Scientist: The target is cell division protein ZapA from Bacteroidales.

Target sequence: MRDKLNITIRIADQPRMYLSIPPEEEEVVRRAEANINELWRNWTKRFKDKTHGEILAMVAFRFAQLYFDNEARVAEVESLLATLEKDLDERLLGVEAD

Starting binder: DKEERKREVAKIKKEKNEEFKEFKKYLRRKVKKPIESKGSPEEVKKFKKELRKEFYKFQDVMWELSWKLMNLEPEFLFEN

A model of the two together, with the target as the first chain:
Amino acid sequence: MRDKLNITIRIADQPRMYLSIPPEEEEVVRRAEANINELWRNWTKRFKDKTHGEILAMVAFRFAQLYFDNEARVAEVESLLATLEKDLDERLLGVEAD
Amino acid sequence: DKEERKREVAKIKKEKNEEFKEFKKYLRRKVKKPIESKGSPEEVKKFKKELRKEFYKFQDVMWELSWKLMNLEPEFLFEN
Repeated sequence: MRDKLNITIRIADQPRMYLSIPPEEEEVVRRAEANINELWRNWTKRFKDKTHGEILAMVAFRFAQLYFDNEARVAEVESLLATLEKDLDERLLGVEAD
Repeated sequence: DKEERKREVAKIKKEKNEEFKEFKKYLRRKVKKPIESKGSPEEVKKFKKELRKEFYKFQDVMWELSWKLMNLEPEFLFEN
């Protein structure tokens, strides 16, 4: 057997999803399932005027929104860090090069 | 109840913005000191590695704060 794990996950009230994944990825997959379903369960209680499909769309958008917001901030800080590292290198190399 | 959730959302958003701003200031201050103190190439390499470790800790904090926001006030996604 080629180190693949067959698992089943269920997102919200949707049909089961059958996945074949590397065993080392199971923890992340289960964590994703648990966190999505926690949000789903909480929001179905809070937004009783929304369909389950609308709430699932809200959950998906929220994860994407927060992912890309953090990605943008992390990228900005990494860019600053790279600039500062370059300044350090140039101060050392520039003096020696001449 | 509703007002308390609004205050919690605002608190976490403020904390996230402050962490972002303070980390940028921290990086600028930390680089300024070694430049003034004439580090060797080996000391500069070690210092850059340490800054990268601090950057990864910053990433973790930003994600932790985003997880706290995940369950709070989804209404601002649909209101207005």

Colleague: Every structure and binding effect we discuss is predicted by computer, not measured.

Scientist: The first candidate is K16->R/F47->L/N71->D. In the binder's first helix, K16 contacts target D69 and N70. In the second, F47 packs against target L88, and N71 meets target L39, N42 and R46.

Colleague: Computed binding goes up, making this the best design so far. D71 adds a salt bridge to target R46 and a hydrogen bond to W43. That charge pairing plausibly helps, though the substitutions aren't separated.

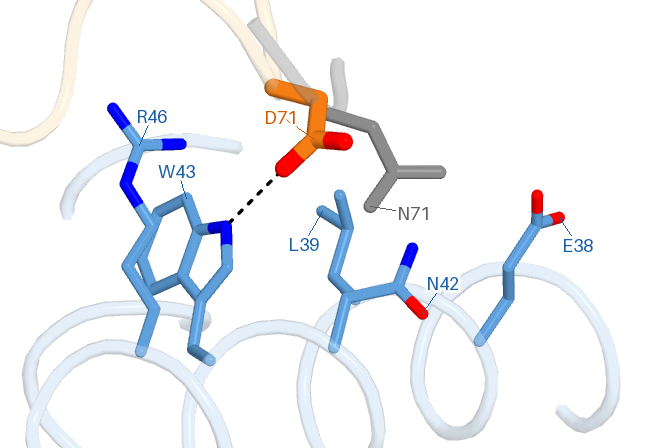
N71->D beside target L39, N42, W43 and R46, with the old side chain gray, the new one orange and the target's residues blue. In every panel, a dashed line is a polar contact in that particular model; the description keeps to bonds found in a majority of the models.

Scientist: Building on that, what about F23->W/R52->L/E73->Q? F23 rests on target V77, R52 forms salt bridges with target E78 and E85, and binder E73 forms one with target R62.

Colleague: The modelled interaction gets much weaker. W23 still meets V77, but L52 has no lasting contact and Q73 only grazes R62. Losing salt bridges at both sites is the likely cost.

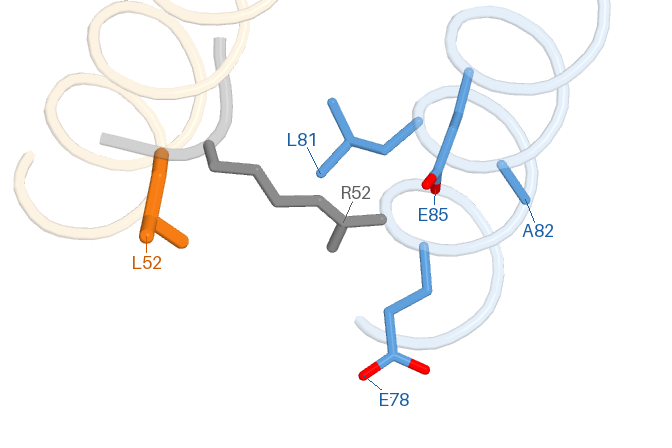
R52->L with target E78, L81 and E85.

Scientist: And F23->H/D71->N/E73->Q? That again changes the binder's contacts with target V77 and R62, along with its salt bridge to R46.

Colleague: It is expected to reduce affinity. H23 and N71 hardly reach the target, while Q73 hydrogen-bonds to R62. Neutral amides probably serve these arginines less well than acids do.

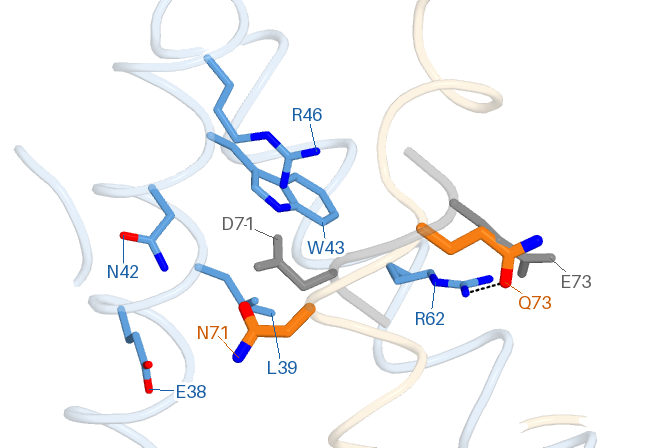
D71->N/E73->Q near target W43, R46 and R62.

Scientist: Next is R5->E/L47->M/K48->F. R5 sits near the like-charged target R46, L47 touches target L88, and K48 lies against target E85 and L88 while pairing with D89.

Colleague: Computed binding goes down. E5 gains a salt bridge to R46 and F48 packs broadly, but the D89 pairing disappears and M47 scarcely meets L88. Binder V31 loses L88 too, so looser packing there may contribute.

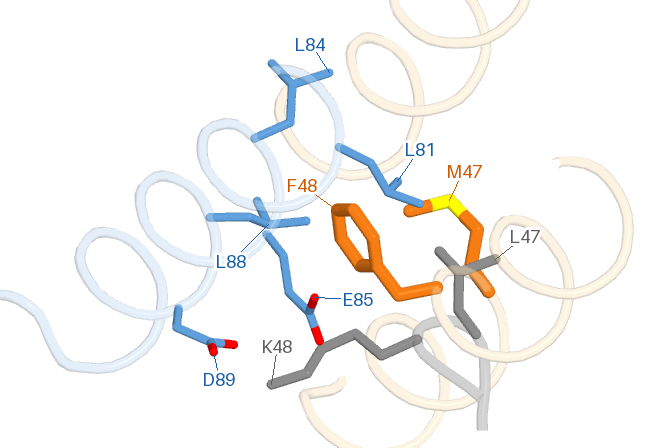
L47->M/K48->F with target L84, E85, L88 and D89.

Scientist: What about N17->F/R52->Q/L72->A? N17 only brushes target R73, R52 bridges target E78 and E85, and L72 has no regular partner.

Colleague: The modelled interaction weakens. F17 and A72 add no firm contact, and Q52 gives up both salt bridges, which seems the likeliest cause.

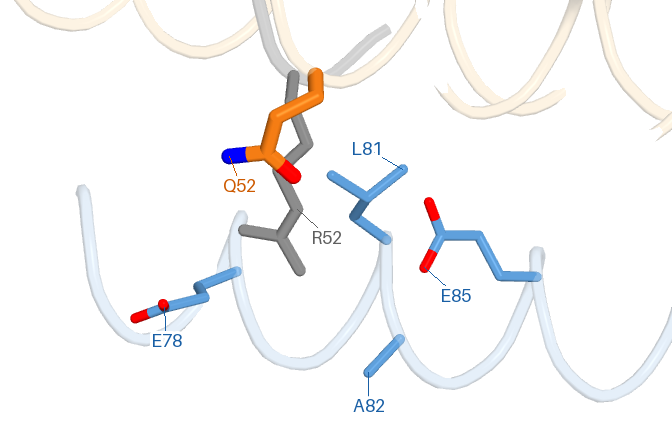
Target E78, L81 and E85 around R52->Q.

Scientist: Take F23->M/R52->Y/F58->I. Both phenylalanines touch target V77, binder F58 also reaches V74, and R52 covers target L81 between its acidic partners.

Colleague: Expected affinity drops. Y52 keeps L81 and hydrogen-bonds to E85, but has no charge to offer. M23 leaves the interface and I58 loses V74, so thinner hydrophobic cover may also matter.

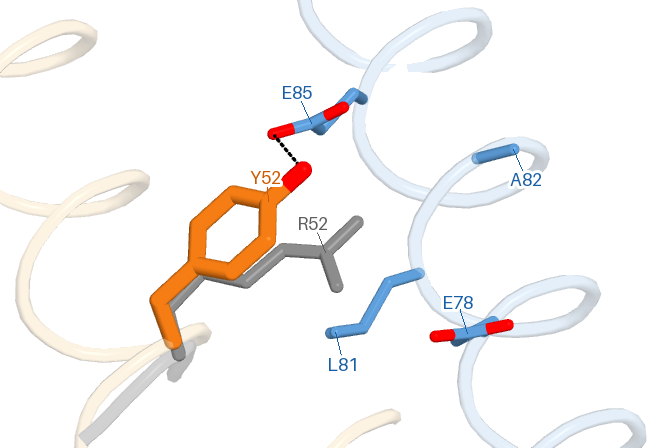
R52->Y beside target E78, L81 and E85.

Scientist: How does L27->Q/R52->K/S66->N fare? L27 and R52 both lie against target L81, and S66 hydrogen-bonds to target N70.

Colleague: Computed binding falls. N66 keeps that hydrogen bond, and Q27 shifts to target L80 and L84, placing a polar group among leucines. K52 makes neither salt bridge, suggesting that arginine's reach and shape matter beyond its charge.

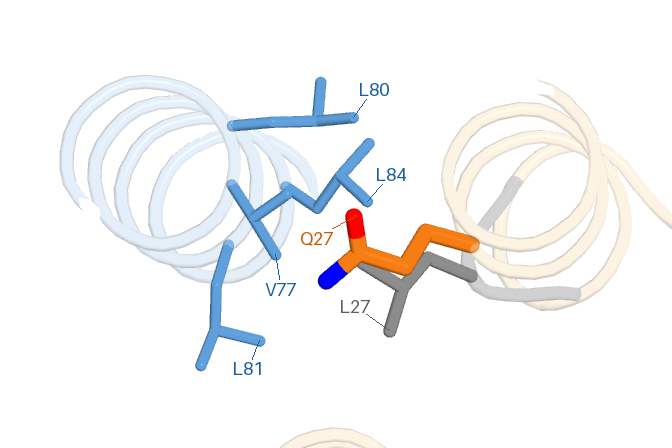
L27->Q with target L80, L81 and L84.

Scientist: Now K48->M/W63->L/E75->L. K48 pairs with target D89, W63 sits against target F63 and N70, and E75, in the binder's third helix, pairs with target R46.

Colleague: This is expected to reduce affinity. M48 and L75 still pack against the target but cannot form salt bridges, and the smaller L63 barely reaches N70. Any of these losses could be responsible.

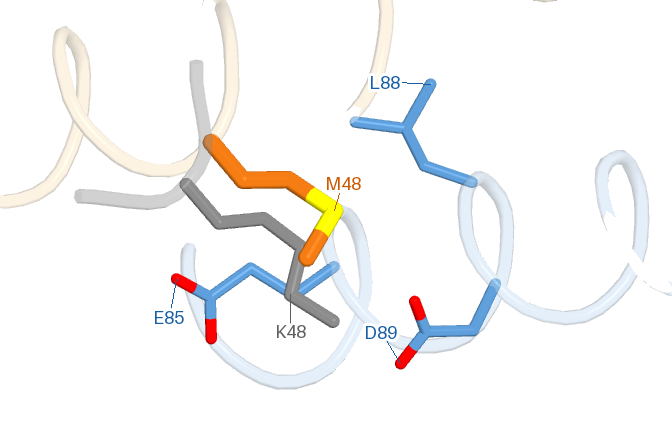
K48->M near target E85, L88 and D89.

Scientist: What does F58->W do alone? Binder F58 contacts target V74 and V77.

Colleague: Computed binding is essentially unchanged, so it isn't kept. Tryptophan meets the same valines, and its larger ring apparently adds little.

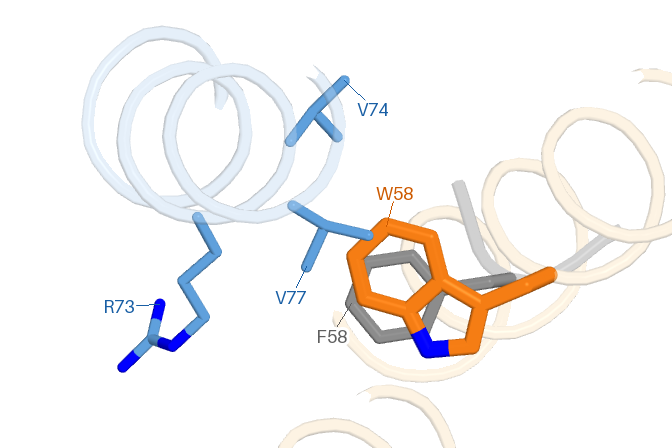
F58->W with target V74 and V77.

Scientist: And V31->A, where the valine touches target L84 and L88?

Colleague: The modelled interaction stays about the same, and V31 remains. Alanine keeps L84 but loses L88, so that contact seems dispensable here.

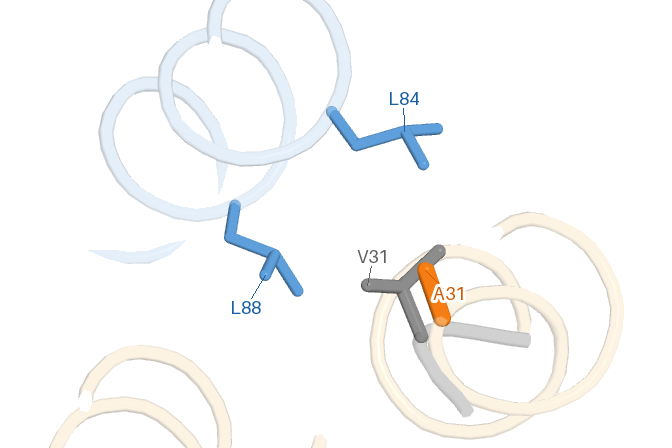
V31->A beside target L84 and L88.

Scientist: Consider F20->D/R52->Y/F78->I. F20 lies across target R73, E76 and V77, R52 pairs with target E78 and E85, and F78 rests on target W43 and M58.

Colleague: Computed binding goes down sharply. D20 puts a negative charge beside E76, Y52 again forfeits the salt bridges, and I78 makes no stable contact. Repulsion and lost packing probably compound each other.

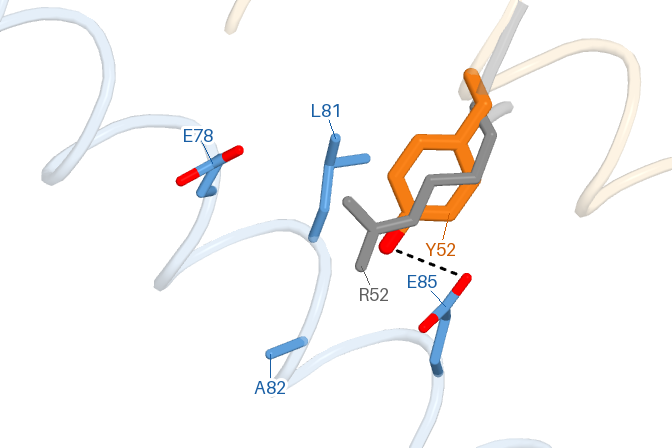
R52->Y among target E78, L81 and E85.

Scientist: What about K11->R/F20->Q/Q59->K? K11 has no consistent target contact, F20 covers target R73, E76 and V77, and Q59 touches target V74.

Colleague: It is expected to enhance affinity and becomes the best design so far. Q20 keeps V77 and hydrogen-bonds to R73 and E76, while R11 stays uninvolved and K59 still meets V74. A neutral amide plausibly suits this mixed-charge patch, although its effect isn't isolated.

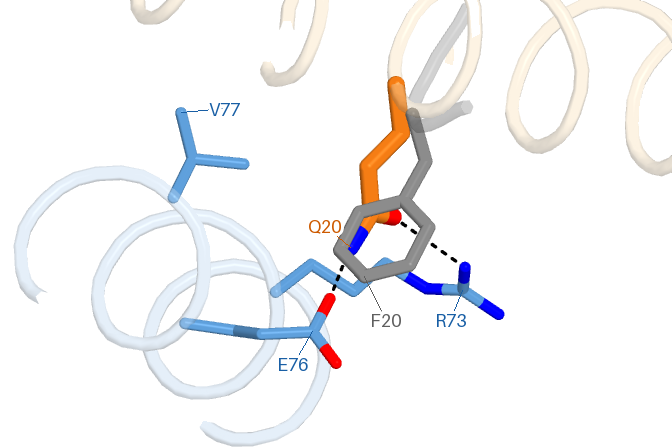
F20->Q with target R73, E76 and V77.

Scientist: On that design, what about K48->F alone? The lysine touches target E85 and pairs with D89.

Colleague: Computed binding holds about level, so K48 stays. The ring lies against E85, L88 and D89, perhaps making up for the salt bridge. This hints that its companion substitutions caused the earlier decline, though the background differs.

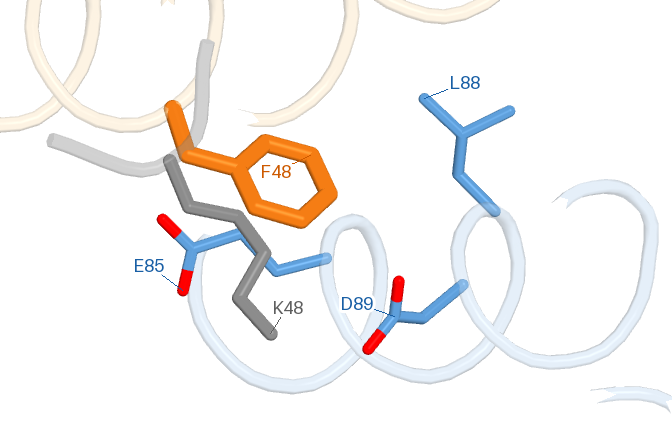
K48->F near target E85, L88 and D89.

Scientist: Next comes K38->H/S66->R/F76->Y. K38, in a loop, skims target R91 and V95, S66 hydrogen-bonds to target N70, and F76 has no dependable contact.

Colleague: The modelled interaction gets weaker. H38 and Y76 gain nothing. R66 lies against target L66, Y67 and N70 without the hydrogen bond, and binder W63 loses N70, so its bulk may be disruptive.

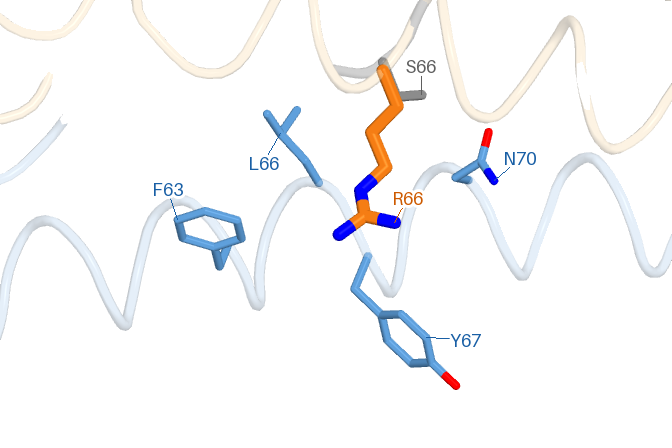
S66->R with target L66, Y67 and N70.

Scientist: And M70->V? The methionine sits against target L39, R62, F63 and L66.

Colleague: Computed binding rises, giving a new best design so far. V70 retains L39 and L66 and makes a backbone hydrogen bond with R62. A compact side chain may let the helix settle more snugly, even though binder N17 and Q20 lose their hydrogen bonds to target R73.

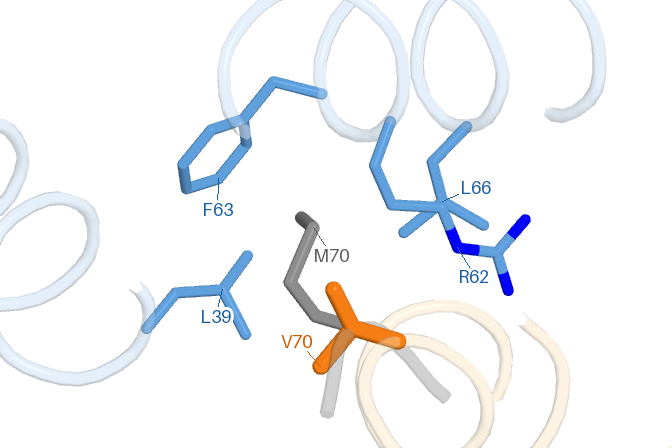
M70->V among target L39, R62, F63 and L66.

Scientist: From there, what about M62->S? M62 packs against target R73.

Colleague: Expected affinity hardly moves, so M62 stays. Serine hydrogen-bonds to target N70 instead, apparently an even trade.

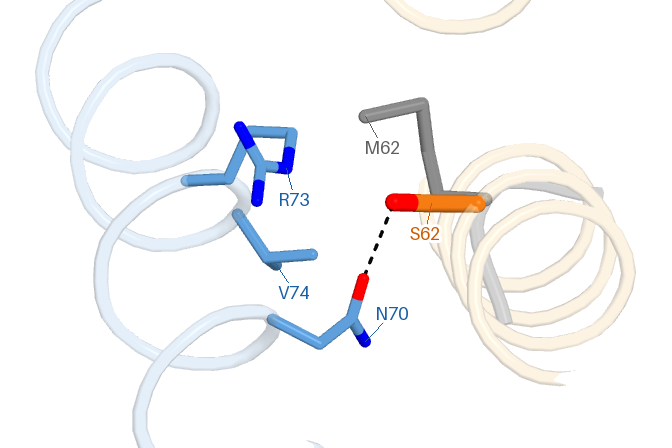
M62->S beside target N70 and R73.

Scientist: Which design is best overall?

Colleague: The one carrying K11->R/K16->R/F20->Q/F47->L/Q59->K/M70->V/N71->D. Its modelled interaction is much stronger than the starting binder's, and its interface is predicted with confidence.

Final binder: DKEERKREVARIKKERNEEQKEFKKYLRRKVKKPIESKGSPEEVKKLKKELRKEFYKFKDVMWELSWKLVDLEPEFLFEN

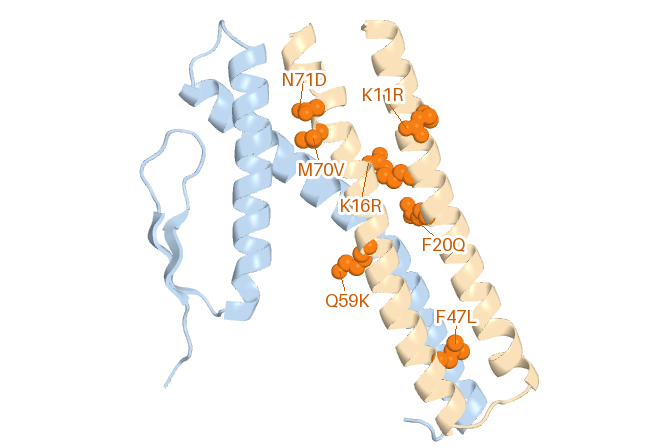
The whole final complex, with the target pale blue, the binder pale orange and side chains that differ from the start as orange spheres.

Scientist: So what does this target want from a binder?

Colleague: The predictions favor hydrophobic cover along target V74, V77, L81 and L88, supplied by binder F23, L27, L47, L51, F55 and F58, with matched charges alongside. They favor binder R52 facing target E78 and E85, and acids at binder 71 and 73 facing target R46 and R62. A compact valine at binder 70 suits target L39 and L66, and a neutral glutamine at 20 appears to suit target E76 and V77. Binder positions 31, 48, 58 and 62 tolerate some change.

They argue against replacing binder R52 or F23, neutralizing those acids, putting an acid at 20 or crowding 66 with arginine. Those warnings all come from combined substitutions, so each position's share remains uncertain.